# Side-chain variants of a minibinder against a HigA antidote protein

The target was a bacterial addiction module antidote protein of the HigA family.

Target sequence: MSKSRTTTKGRTTSSPRVGKGALHSRRLPEKRPPTHPGEMLLEELLKPMGISQRLLAERMEVSSSRVAEVVRKRRGVTPKIALRLARVVGMPADFWLGLQQNWDLWQAMHRD

Starting minibinder: GSGLPEEEIEAILDARRKKDAFFLSAFAAFLERLRKAGILTKEQAEQIRQAKIDEQEENLQYYADYLH

Folding the sequences together gives this model.
């Protein structure tokens, strides 16, 4: 229940005792990767707005398979796709590229 | 360990904090649009926003530990 709050330090000050003790600095807890841009697109935009992947692809002028590949995390967001997303859903291209960068960096760090 | 001097590690982490702040600002503005449109309640928007803040902080700490 509270595992998502055990290592949060600068954001929530609800419990001084929950802080980032020295034990956590020696070993990272088991954590999920950062949100992939495809997950952000599907879960936080398409689903709440009731917009299908097909309609989004039509508006972006890309194939439906391209959108599906991004949503399934099989393809990343390129600068071209980020610009088209920005135009259609109104979030800046750097937003999408930032998500992609965080994902790629996480993958590289965990690939060892 | 990255082997980098402490000053370089702090610069890398500061750059990441700025990118995280930009992301969160854009995301929060989007969530507010959904709240005003009636798609999200105030509580849902805040929960989603807070979850993203928590994720950013966890990923930043992981990156800091990786670099140190």
């Amino acid at each position: 229940m509270s595992k998502s709050r055990t290592t949060t330090k600068g954001r929530t000050t609800s419990s001084p005792r929950v802080g980032k003790g020295a034990l956590h600095s020696r070993r990272l807890p088991e954590k999920r990767p950062p949100t992939h841009p495809g997950e952000m697109l599907l879960e936080e935009l398409l689903k709440p707005m009731g917009i299908s992947q097909r309609l989004l692809a039509e508006r972006m002028e890309v194939s439906s398979s391209r959108v599906a590949e991004v949503v399934r995390k099989r393809r990343g967001v390129t600068p071209k796709i980020a610009l088209r997303l920005a135009r259609v859903v109104g979030m800046p291209a750097d937003f999408w590229l930032g998500l992609q960068q965080n994902w790629d960096l996480w993958q590289a760090m965990h690939r060892d | 360990g990255s082997g980098l001097p402490e000053e370089e590690i702090e610069a890398i982490l500061d750059a990441r904090r700025k990118k995280d702040a930009f992301f969160l600002s854009a995301f929060a503005a989007f969530l507010e649009r959904l709240r005003k449109a009636g798609i999200l309640t105030k509580e849902q928007a805040e929960q989603i926003r807070q979850a993203k803040i928590d994720e950013q902080e966890e990923n930043l700490q992981y990156y800091a530990d990786y670099l140190h």

All structures and effects of mutations were inferred from computational predictions of the interface, not measured.

## The C-terminal end of helix 2

The first variant, Y63L in the binder's helix 2, was predicted to impair binding severely. Y63 had rested against target L105 and M109, and with leucine the binder could not be placed reliably. The smaller side chain may have covered this hydrophobic patch too poorly for the starting interface to hold. The starting sequence remained the working design.

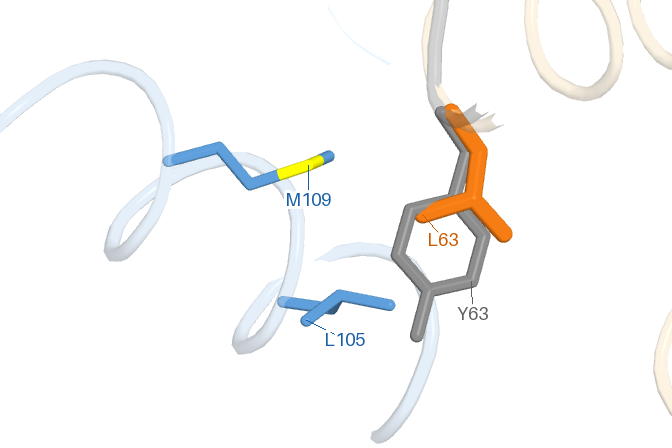
Y63L overlaid on the earlier pose, with the old side chain in gray, the new one in orange and target L105 and M109 in blue. Here and below, any dashes link polar atoms that lie close in one sampled model; the text counts only contacts that most of the models share.

Y62E, one position earlier, was expected to reduce affinity sharply. The tyrosine had lain against target W106, M109 and H110 and hydrogen-bonded to H110. The variant had no well-defined binding mode, perhaps because a carboxylate is costly to bury beside largely nonpolar groups.

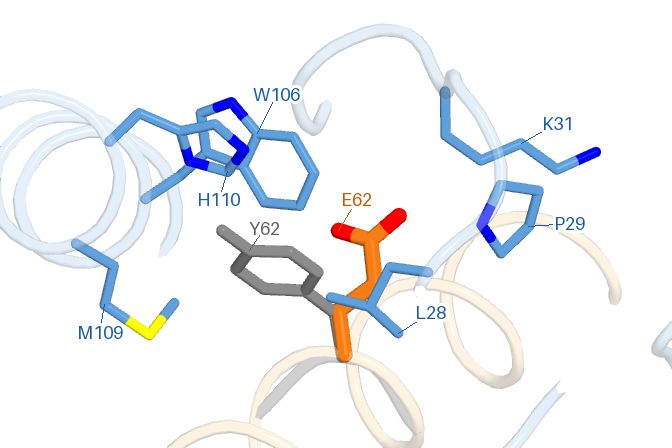
Y62E overlaid on the earlier pose, near target K31, W106, M109 and H110.

N59T was predicted to be strongly deleterious. Binder N59 had sat against target P34 and W106, but the threonine variant gave no dependable complex. Branching at the β-carbon suits helices poorly and may have contributed.

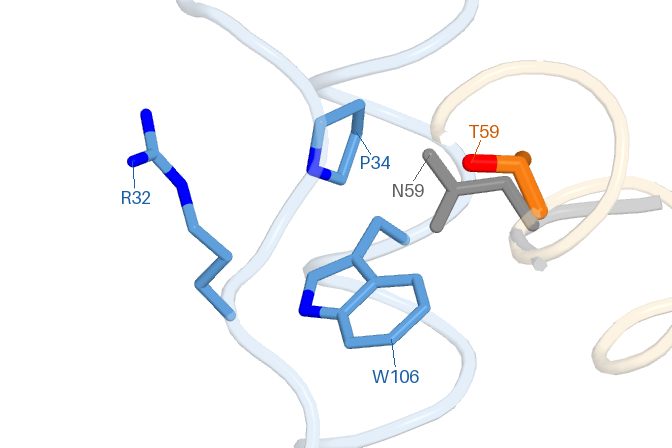
N59T overlaid on the earlier pose, beside target R32, P34 and W106.

For Y62D, predicted binding fell steeply. The tyrosine's contacts with target W106, M109 and H110 again gave way to an uncertain placement. Aspartate shares glutamate's charge and plausibly met the same difficulty.

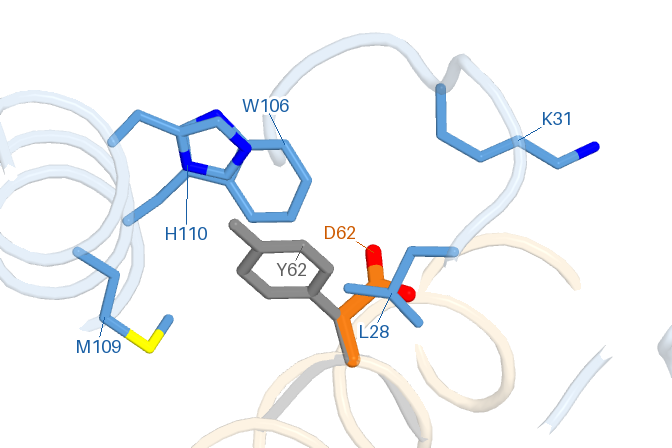
Y62D overlaid on the earlier pose, with target W106, M109 and H110.

N59L was predicted to diminish binding greatly. Leucine kept the contacts with target P34 and W106 and reached N102, but the binder shifted. Its R16 and Q56 gained hydrogen bonds to target N102, while its F27 left target E44. The added contacts apparently came with a poorer overall fit.

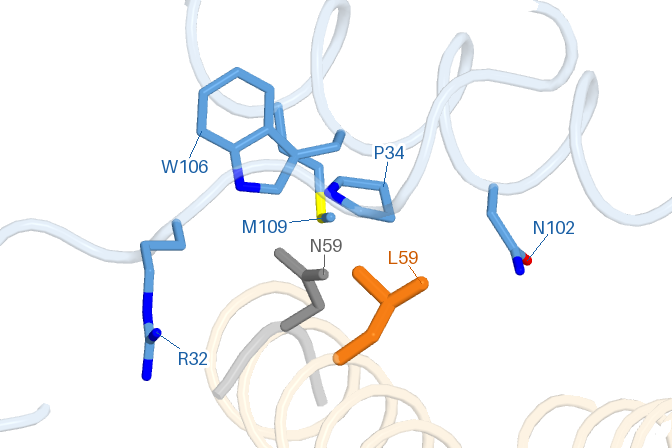
N59L among target P34, N102 and W106.

## Polar contacts along helix 2

I48K was predicted to improve binding greatly. Isoleucine had only grazed target E44, whereas the longer, positively charged lysine formed a salt bridge with it, the likely source of the gain. The binder also moved, so that its E55 and N59 left target P34 and N59 hydrogen-bonded to target K31. This variant became the working design.

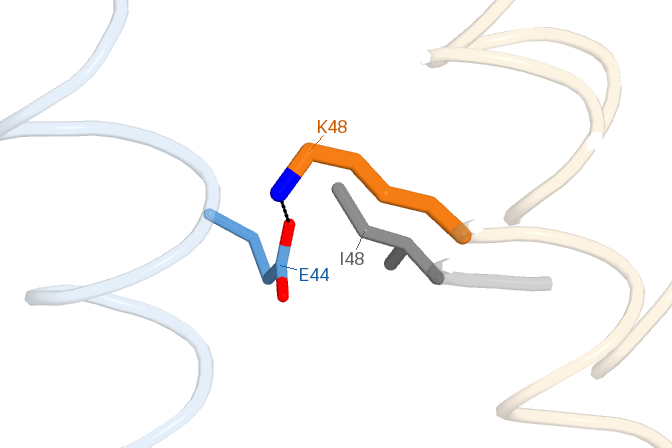
I48K beside target E44.

On this background, E55R was predicted to be neutral. Glutamate had hydrogen-bonded to the side chain and backbone of target T35. Arginine instead leaned on target R32 and T35, bonded to the P33 backbone and formed a salt bridge with E39. Repulsion from R32 and the lost bonds may have offset these gains, and E55 was retained.

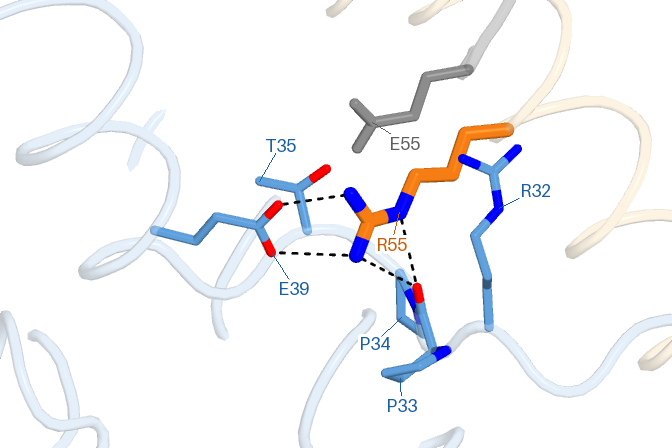
E55R with target R32, P33, T35 and E39.

Y62E, now made alongside K48, was expected to reduce affinity, though less drastically than before. Glutamate hydrogen-bonded to target W106 and H110 and touched M109, but lacked the tyrosine's contact with target K31. The K48 salt bridge may have kept the binder seated despite an unfavorable charge at position 62.

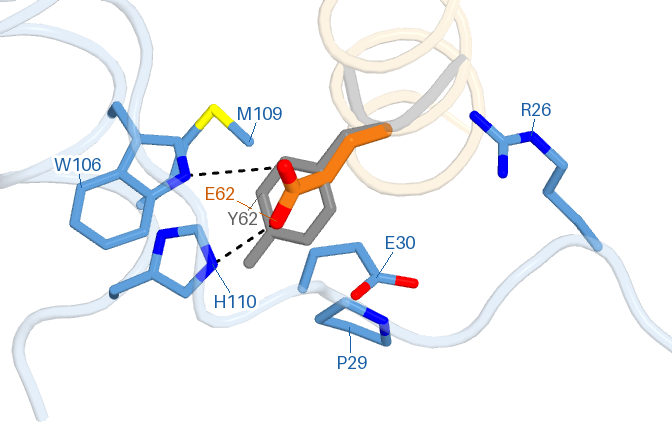
Y62E near target W106, M109 and H110, with the old binder overlaid on the new pose.

K52F left predicted binding essentially unchanged and was not kept. A hydrogen bond to target T35 was exchanged for nonpolar contact with target M40 and F95. The position could thus reach either a polar loop or a hydrophobic surface, seemingly to similar effect.

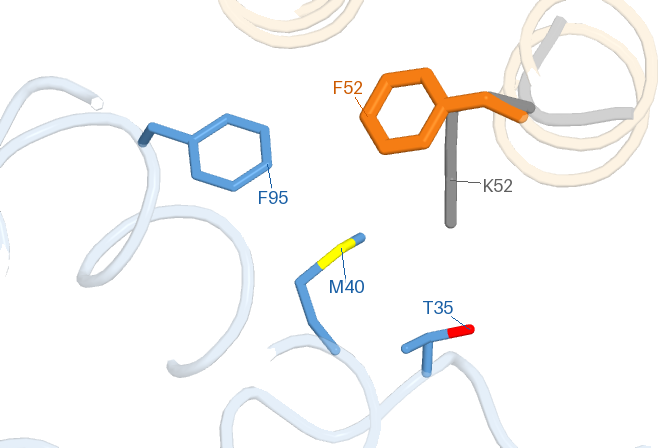
K52F with target T35, M40 and F95.

## Helix 1 and the connecting loop

L34R, in helix 1, was predicted to impair binding. Leucine had nestled against target M49, while arginine only skimmed L45, M49 and V89. Binder F22 also lost contact with target P92. A charged group probably made a poor partner for the nonpolar surface around M49.

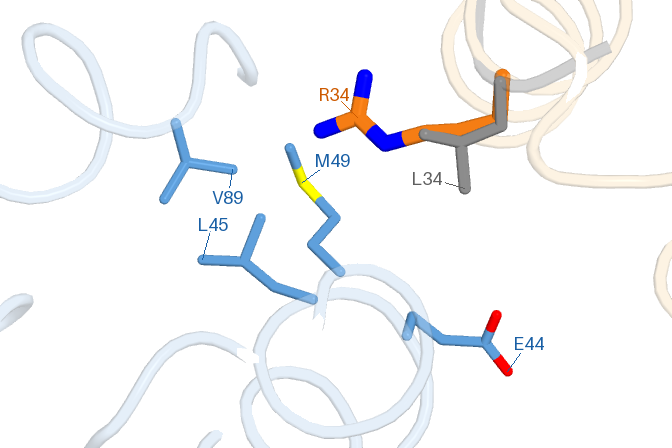
L34R near target L45, M49 and V89.

F27Y was expected to have little effect on affinity. The ring stayed against target M40 and F95, and the added hydroxyl turned a packing contact with target E44 into a hydrogen bond. That bond may only have repaid the cost of removing water from the hydroxyl. The working design kept F27.

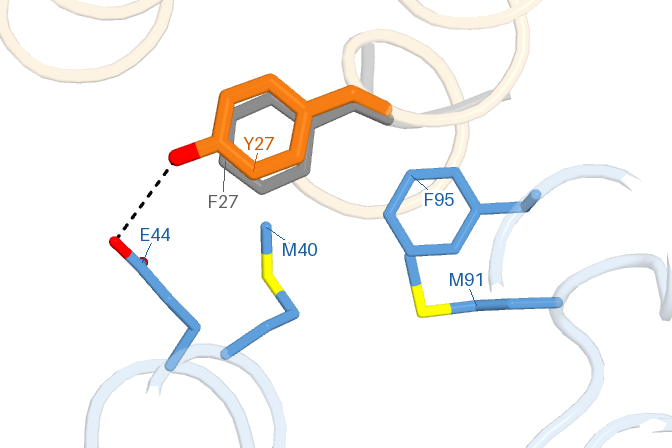
F27Y among target M40, E44, M91 and F95.

The loop mutation I39V was predicted to be neutral and was set aside. Both side chains contacted target P48, suggesting that isoleucine's extra carbon added little.

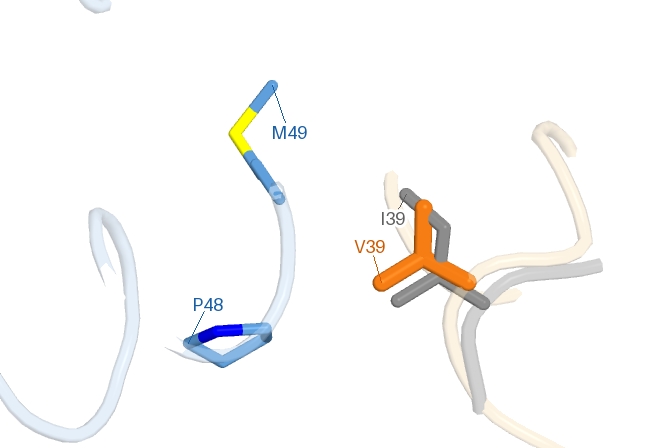
I39V beside target P48 and M49.

## The flanks of the interface

Y63L, repeated with K48 present, made no appreciable difference to predicted binding. Leucine merely brushed target L105 and M109, where tyrosine had made fuller contact. The contrast with the first variant suggested that an interface anchored elsewhere depended less on this ring. Y63 stayed in place.

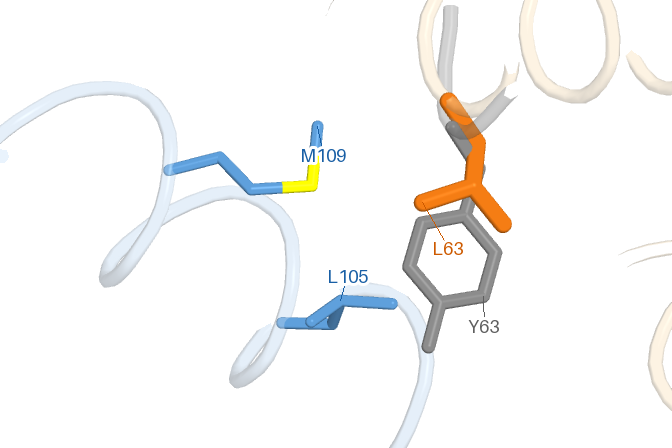
Y63L next to target L105 and M109.

E58D, in helix 2, was predicted to be neutral. Aspartate preserved the salt bridge with target R32, added one with target R27 and contacted target P29 and E30. Proximity to the negative charge of E30 may have cancelled the benefit, and the mutation was not carried forward.

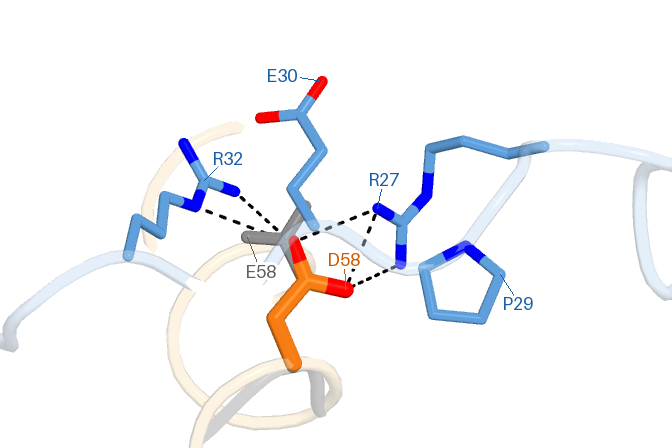
E58D with target R27, P29, E30 and R32, the old binder overlaid on the new pose.

R16I, in helix 1, was expected to reduce affinity severely. Arginine had made only glancing contact with target N102 and L105; isoleucine found no consistent partner, and the binder shifted. Such slight contacts did not explain the size of the loss, although arginine's charge or reach may have helped orient the binder.

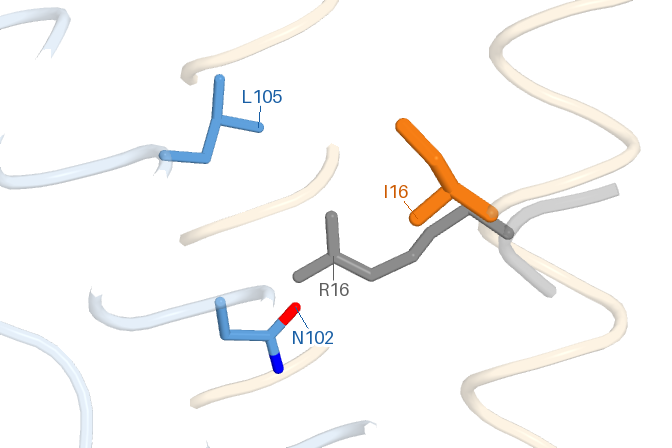
R16I with target N102 and L105.

With Y62A, predicted binding stayed about level. Alanine gave up the contacts with target K31, W106 and H110 and scarcely reached M109, while binder A26 and E55 gained packing elsewhere. With K48 present the ring appeared dispensable, so the glutamate penalty more likely arose from the charge introduced. The working design retained Y62.

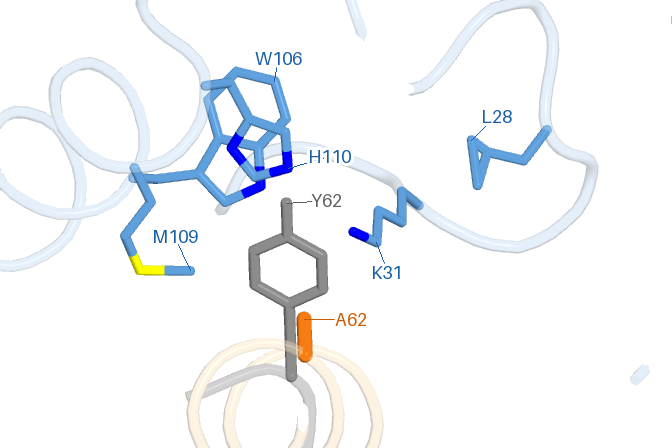
Y62A with target K31, W106, M109 and H110.

## The target's surface from F95 to M109

F23M, in helix 1, was predicted to boost binding. Phenylalanine had contacted target F95 alone, whereas methionine extended to G98 and L99 as well. Binder A26 also settled against target P92 and F95. The flexible chain probably followed the shallow surface at the glycine better than a rigid ring could. F23M joined I48K in the working design.

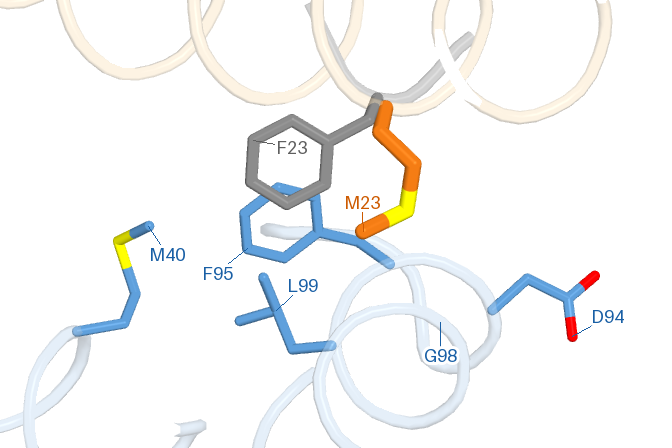
F23M among target F95, G98 and L99.

Y63M was expected neither to enhance nor to reduce affinity, and was not adopted. Methionine held on to target M109 but lost L105. Nearby, binder Y66 gained contact with target D112, and binder Y62 lost its packing against target H110. As with leucine, position 63 seemed tolerant once K48 was present.

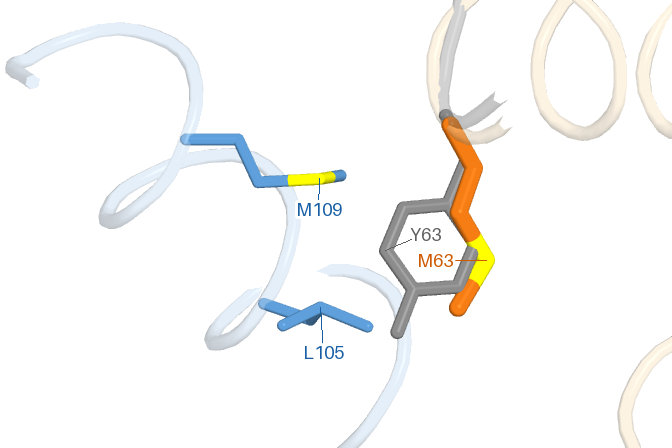
Y63M beside target L105 and M109.

## The interface as a whole

The best design was I48K+F23M, which gave a confidently modelled interface and was predicted to bind far better than the start.

Final minibinder: GSGLPEEEIEAILDARRKKDAFMLSAFAAFLERLRKAGILTKEQAEQKRQAKIDEQEENLQYYADYLH

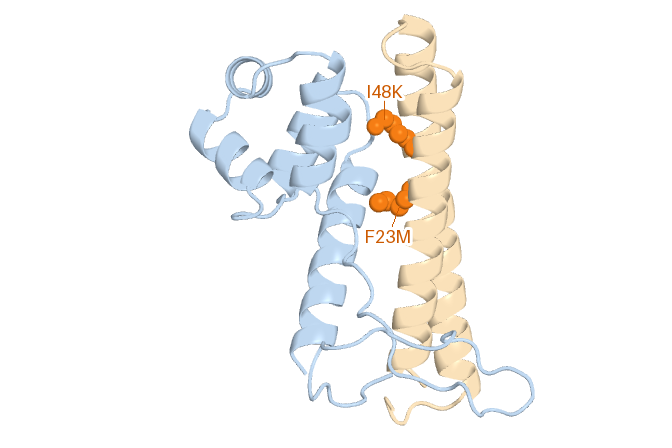
The final complex, with the target in pale blue, the binder in pale orange and the I48K+F23M side chains as orange spheres.

The predictions favored a positive side chain at binder position 48, paired with target E44, and a flexible hydrophobic one at position 23, lying across target F95, G98 and L99. Around them, binder F22, A26, F27, F30 and L34 formed a nonpolar face against target M40, L45, M49, M91, P92 and F95. Polar contacts bordered this face: binder K19 with target Q101 and N102, binder E55 with target T35, and binder E58 with target R32.

The predictions disfavored acidic residues at binder position 62, arginine at 34 and isoleucine in place of R16. Threonine and leucine at 59 were also costly, although tested only in the starting design. With K48 present, individual mutations at 27, 39, 52, 55, 58 and 63, and alanine at 62, were tolerated without predicted benefit, even when they added hydrogen bonds or salt bridges.